Scientist: The target is a Bacillota ribosomal protein eL8/eL30/eS12/Gadd45 domain-containing protein: MKSVLNLLGITRKAGKLTLGFTATSLAIKKGRILIVVMTKDSSPNTTEKIERLCKKYQVDIYYLFNQIELGRALGKSNLTVVGVASKEMASTIKKQILSARME

The starting antibody Fv is: VH: QVQLVQSGAEVKKPGASVKVSCKASGYTNTDDTMHWVRQAPGQGLEWMGYILTDFNFPKYNEKFRGKATMTSDTSASTAYMELSSLRSDDTAVYYCARKTDDIDAFDYWGQGTTVTVSS VL: DIVMTQSPSTLSASVGDRVTITCKASQDINNSLAWYQQKPGKAPKLLISDATKLQSGVPSRFSGSGSGTEFTLTISSLQPDDFATYFCQQYKSHPLTFGQGTKLEIK

Colleague: All structures and binding effects here are predicted by computation rather than measured.

Scientist: Numbering sequentially along each chain, heavy F55 rests against target K55 and K56. Is heavy F55Y worth making?

Colleague: Probably, yes. A gain in binding is predicted. Tyrosine keeps both lysine contacts and also reaches target R52, so a ring with a polar tip seems to suit this basic patch. This becomes the baseline.

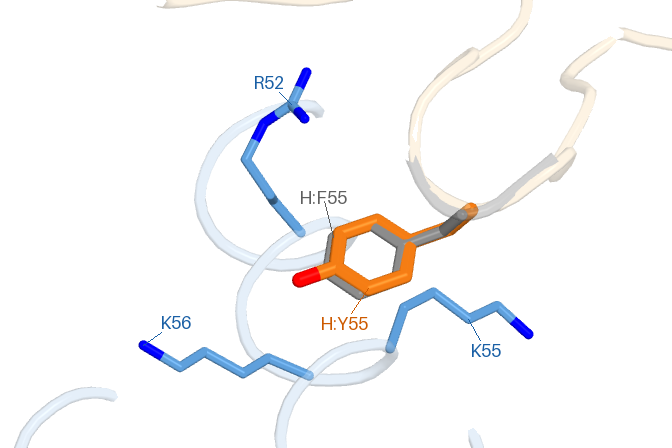
Heavy F55Y beside target R52, K55 and K56, with the old side chain gray, the new one orange and target residues blue. Throughout, dashed lines are the polar contacts of just the one model drawn; the text follows the consensus of the predictions, so the two can differ.

Scientist: Heavy F57 lies against target E51 and K55, and heavy D104 grazes target N45. Does the variant with heavy F57E and D104L bind more tightly than the baseline?

Colleague: No, it is predicted to bind far less tightly. No reliable pose emerges. Swapping a ring for an acid beside target E51 could cause repulsion, but either replacement may be responsible.

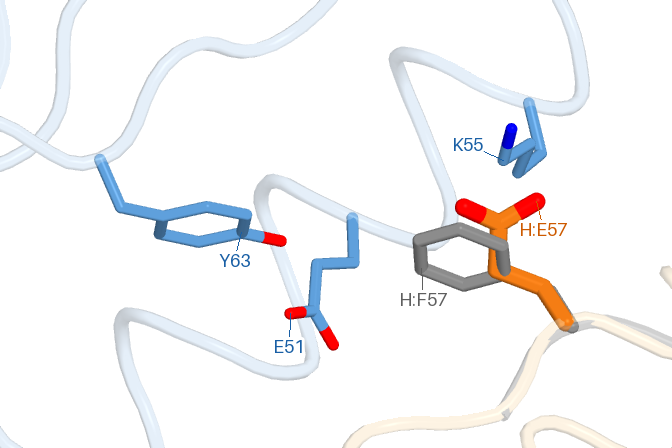
Heavy F57E laid onto the baseline pose, with target E51, K55 and Y63.

Scientist: Heavy D32 only brushes target R52. Give me a call on heavy D32Y: keep, cut or indifferent?

Colleague: Indifferent; predicted binding is flat. The tyrosine's backbone hydrogen-bonds to target R52, but heavy D31 loses its salt bridge to that arginine, and heavy Y50 stops pressing against target E51. These changes may cancel, and the baseline stays.

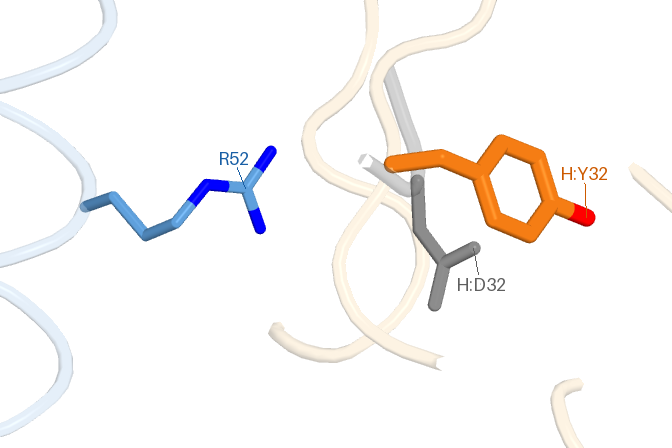
Heavy D32Y beside target R52.

Scientist: Heavy T33 hydrogen-bonds to target R52, and heavy F57 covers target E51 and K55. Is binding diminished with heavy T33K and F57D?

Colleague: Yes, greatly diminished in the prediction. The binder cannot be placed with confidence. Each replacement would bring like charges together, lysine near target R52 and aspartate near target E51, so both are suspects.

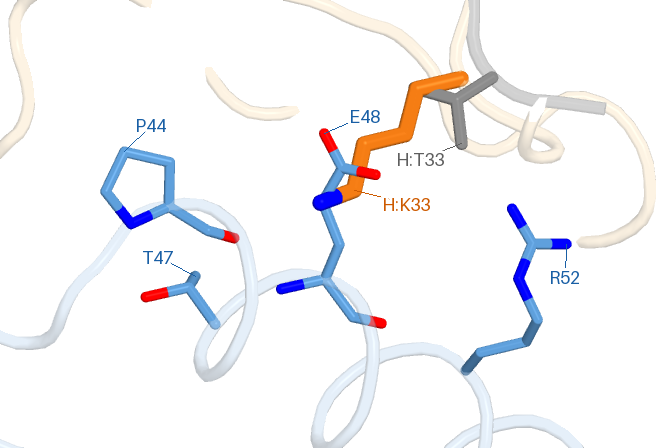
Heavy T33K laid onto the baseline pose, with target P44, T47, E48 and R52.

Scientist: Heavy Y55 sits against target R52, K55 and K56. How is binding affected by heavy Y55E?

Colleague: Very negatively, according to the prediction. There is no dependable pose to inspect. An acid looks a natural partner for those basic residues, but their long side chains apparently need a broad ring to lie against.

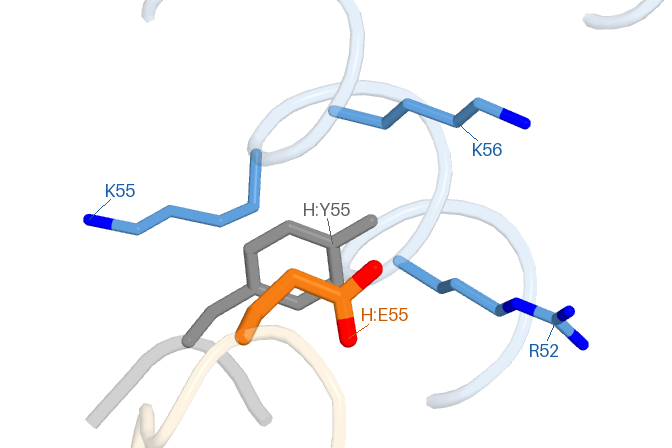
Heavy Y55E with target R52, K55 and K56.

Scientist: I'm deciding whether to order heavy D54S with Y55F. The aspartate forms a salt bridge with target R52, which the tyrosine also touches. Better or worse than the baseline?

Colleague: Worse; predicted binding drops. Serine makes no lasting contact, and phenylalanine keeps target K55 and K56 but misses R52. The arginine's loss of both partners is a likely cause, and the earlier gain from tyrosine suggests its reversal contributes.

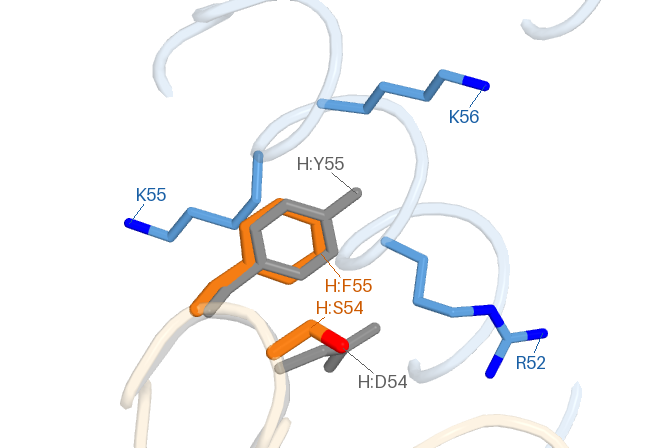
Heavy Y55F and D54S with target R52, K55 and K56.

Scientist: Between them, heavy Y55 and F57 cover target E51, R52, K55 and K56. Is heavy Y55G with F57I worth it?

Colleague: Probably not; binding is predicted to fall steeply. No convincing complex forms. Glycine has no side chain and isoleucine no flat face, so CDR-H2 probably loses much of its fit against the target helix.

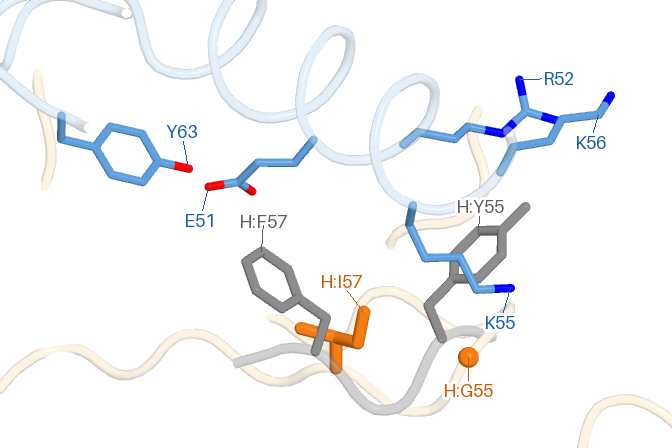
Heavy F57I and Y55G with target E51, R52, K55, K56 and Y63.

Scientist: Heavy F57 contacts target E51 and K55, while light H94 meets target P44 and T47. Does heavy F57W with light H94L bind more tightly?

Colleague: Yes, tighter binding is predicted, and both replacements join the baseline. Tryptophan offers the same partners a larger ring, while leucine keeps only target P44. Heavy T33 gains a hydrogen bond to target E48, though heavy Y50 loses packing against target E48 and E51. Better nonpolar contact may explain the gain, but this variant cannot say at which site.

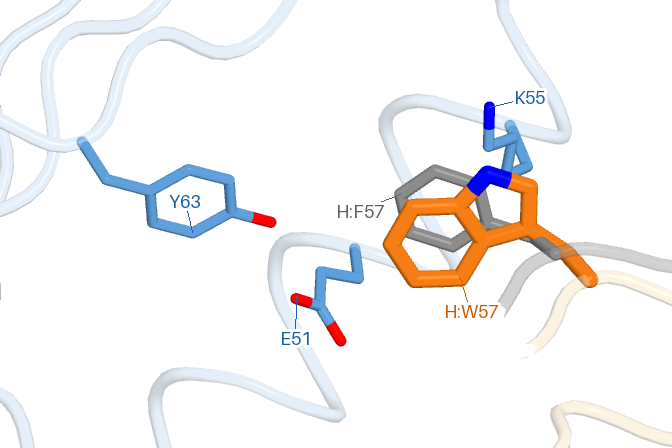
Heavy F57W with target E51, K55 and Y63.

Scientist: In CDR-L3, light Y91 skims target P44, and light S93 skims target D41, S42 and P44. Light Y91F with S93Q: keep, cut or indifferent?

Colleague: Keep; computed binding improves, making this the baseline. Phenylalanine settles against target P44, plausibly suiting proline's nonpolar ring. Glutamine still only brushes the same loop, though it could contribute too.

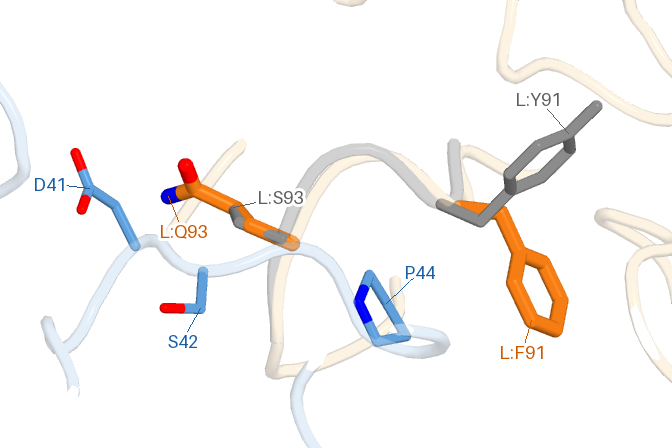
Light S93Q and Y91F with target D41, S42 and P44.

Scientist: Heavy D31 grazes target R52, heavy Y50 hydrogen-bonds to target E51, and light F91 rests on target P44. Is binding diminished with heavy D31E, heavy Y50R and light F91L?

Colleague: Yes, it is predicted to be sharply diminished. Arginine forms a salt bridge with target E51, but the new glutamate finds no stable partner and leucine hardly reaches target P44. Heavy L52 also loses target E51, and heavy Y55 loses target K56. The new charge pair apparently cannot make up for the poorer fit.

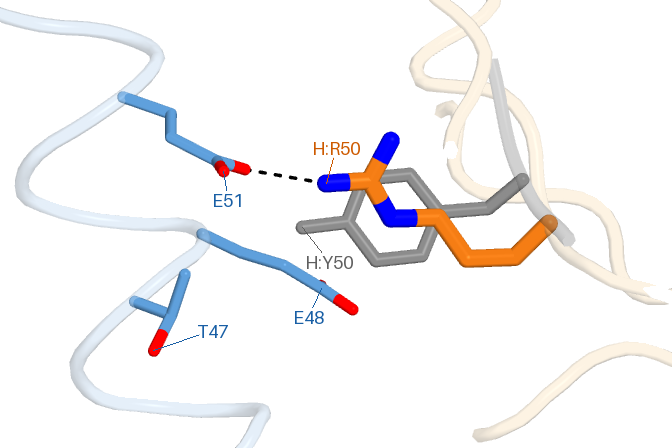
Heavy Y50R with target T47, E48 and E51.

Scientist: In CDR-H3, heavy I103 has no consistent target contact, and heavy D104 hydrogen-bonds to target N45. How is binding affected by heavy I103V with D104H?

Colleague: It isn't, really, in the prediction, so the baseline stands. Valine remains unengaged, histidine keeps the hydrogen bond, and heavy K99 gains a salt bridge with target E48. The amide of target N45 seems to accept either polar partner.

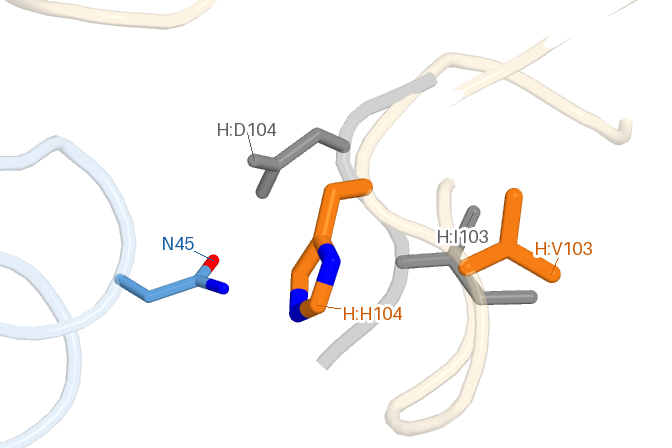
Heavy D104H and I103V with target N45.

Scientist: I'm considering ordering heavy D54E, P58A and D104H together. Heavy D54 pairs with target R52, heavy P58 has no steady partner, and heavy D104 bonds to target N45. Better or worse?

Colleague: Better; predicted binding improves, and all three enter the baseline. Glutamate keeps the salt bridge and also lies along target R52. Alanine stays unengaged, histidine holds target N45, and heavy K99 again pairs with target E48. Those last two features brought no gain in the previous variant, so glutamate's longer reach is a plausible cause, although removing proline could also help the loop.

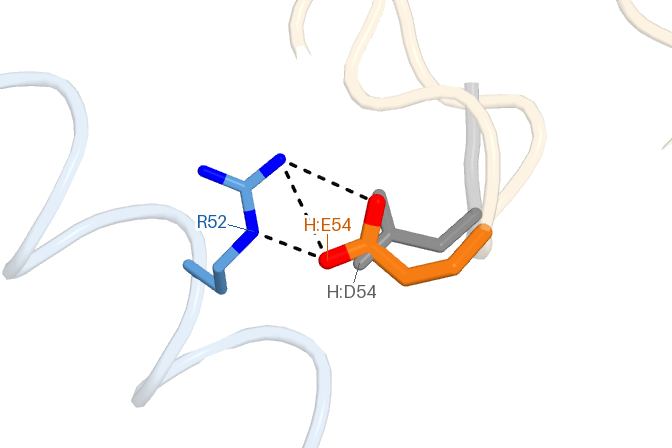
Heavy D54E beside target R52.

Scientist: Heavy D32 brushes target R52, and light F91 sits on target P44. Is heavy D32Y with light F91Y worth it?

Colleague: Not for binding; no real change is expected, and neither is kept. Heavy Y32 makes its backbone hydrogen bond to target R52, light Y91 eases off target P44, and heavy K99 loses its salt bridge. Either the effects offset each other or these contacts matter little.

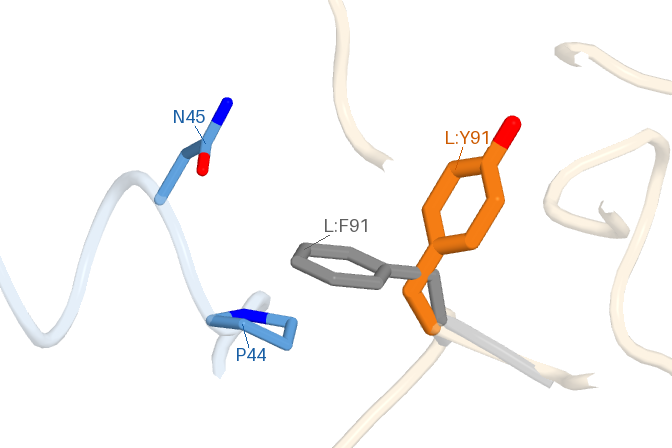
Light F91Y with target P44 and N45.

Scientist: Heavy D32 still grazes target R52, and heavy W57 lies over target E51 and K55. Your call on heavy D32Y with W57F?

Colleague: Cut; modelled binding worsens. Phenylalanine keeps the same partners, and the tyrosine's backbone bonds to target R52. Heavy D31 and D101 gain contacts, but heavy T33 loses its bond to target R52 and light F91 slips off target P44. Heavy D32Y alone is neutral in an earlier baseline, so the smaller ring is the likelier cause.

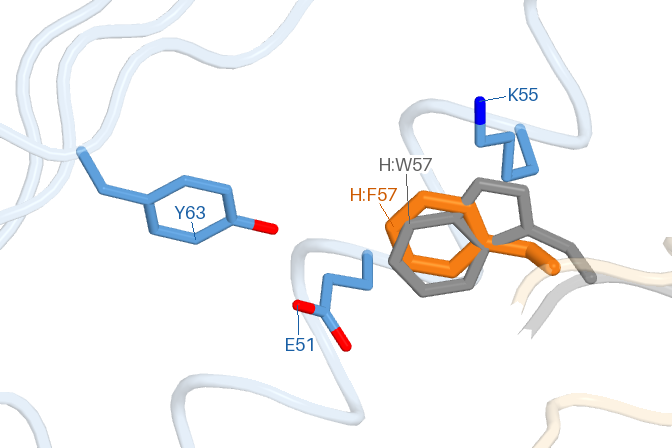
Heavy W57F with target E51, K55 and Y63.

Scientist: Heavy K99 hydrogen-bonds to target N45 and pairs with target E48, while heavy I103 just reaches target N45. Is binding diminished with heavy K99Y and I103T?

Colleague: Yes, a large loss is predicted. The pose is too uncertain to read. Tyrosine removes the charge facing target E48 and adds bulk, which may be the trouble, though the threonine's effect cannot be separated.

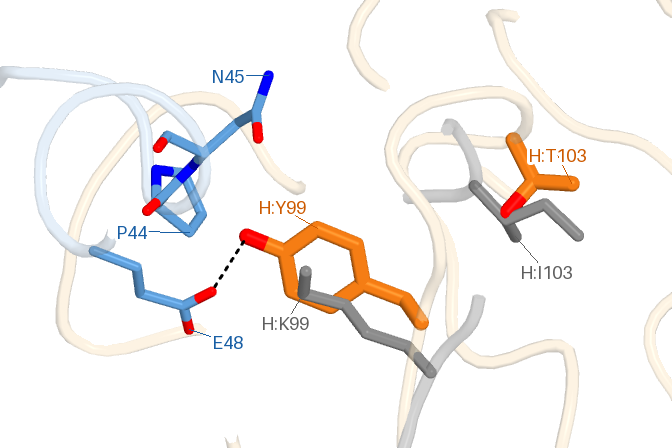
Heavy K99Y and I103T with target P44, N45 and E48.

Scientist: Light F91 and L94 both lean on target P44. How is binding affected by light F91Y with L94H?

Colleague: Hardly at all, by the prediction, so the baseline holds. Tyrosine only skims target P44, while histidine touches both it and target T47. Heavy D31 gains a salt bridge to target R52, and heavy K99 loses its bond to target N45. Both light positions seem tolerant, hinting that heavy W57 and light Q93 matter more in the earlier paired gains.

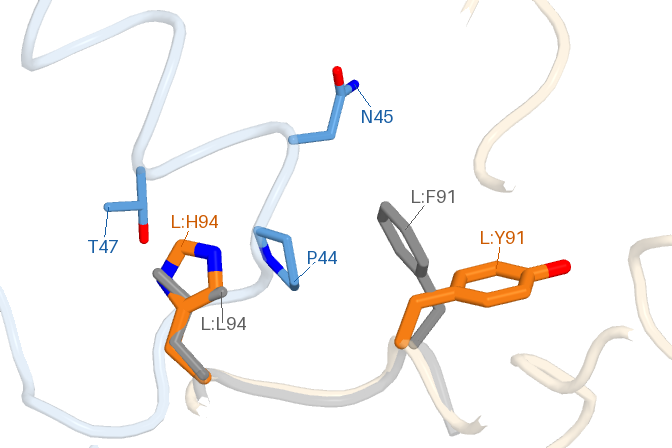
Light L94H and F91Y with target P44, N45 and T47.

Scientist: Heavy Y50 bonds to target E51, heavy L52 touches target E51 and R52, and light F91 meets target P44. If I order heavy Y50H, heavy L52F and light F91M together, is binding better or worse?

Colleague: Much worse; predicted binding drops steeply. No trustworthy arrangement emerges. Histidine may fall short of target E51, and phenylalanine may crowd the helix, but no single replacement can be blamed.

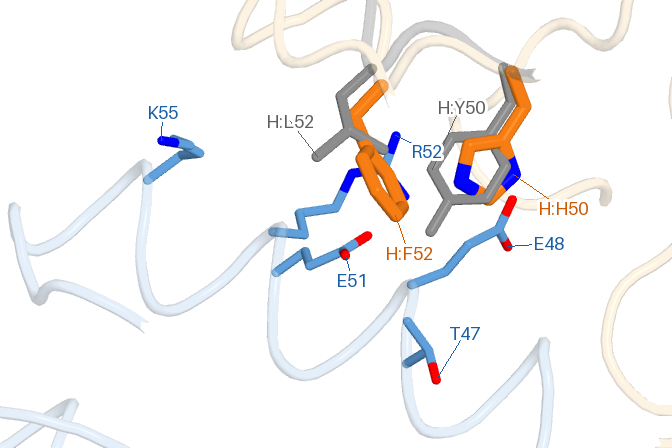
Heavy L52F and Y50H laid onto the baseline pose, with target T47, E48, E51, R52 and K55.

Scientist: Which design comes out best overall?

Colleague: The one carrying heavy D54E, F55Y, F57W, P58A and D104H with light Y91F, S93Q and H94L. It has a confidently modelled interface and is predicted to bind far better than the start: VH: QVQLVQSGAEVKKPGASVKVSCKASGYTNTDDTMHWVRQAPGQGLEWMGYILTEYNWAKYNEKFRGKATMTSDTSASTAYMELSSLRSDDTAVYYCARKTDDIHAFDYWGQGTTVTVSS VL: DIVMTQSPSTLSASVGDRVTITCKASQDINNSLAWYQQKPGKAPKLLISDATKLQSGVPSRFSGSGSGTEFTLTISSLQPDDFATYFCQQFKQLPLTFGQGTKLEIK

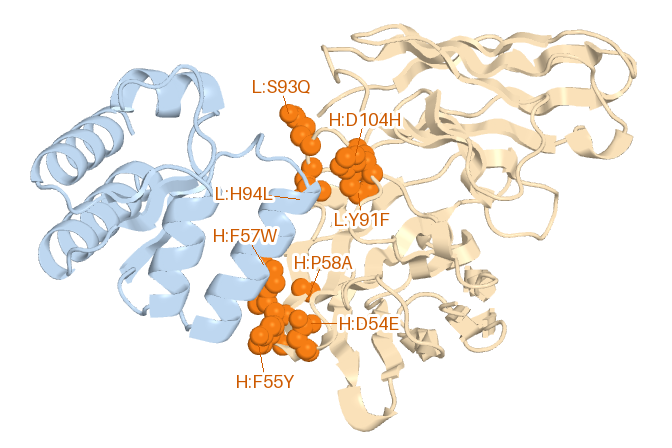
The final complex, with the target pale blue, the binder pale orange and side chains that differ from the start as orange spheres.

Scientist: So what does this target want from a binder?

Colleague: The predictions favor aromatic rings against the target helix bearing E51, R52, K55 and K56: tyrosine at heavy 55 and probably tryptophan at heavy 57. Around them they favor complementary charges, with an acid at heavy 54 for target R52, heavy K59 facing target E51, and heavy K99 facing target E48. Heavy T33 and Y50 add hydrogen bonds and heavy L52 adds nonpolar contact, though none of these surrounding residues is tested alone.

Target P44 sits against light F91, L94 and L96, with tyrosine tolerated at light 91 and histidine at light 94. Light Q93 meets target D41, and either aspartate or histidine at heavy 104 serves target N45.

The predictions disfavor every variant that removes a ring from heavy 55 or 57, even for an attractive charge. More tentatively, they argue against adding like charges beside target E51 or R52, giving up heavy K99, or reshaping heavy 50 and 52.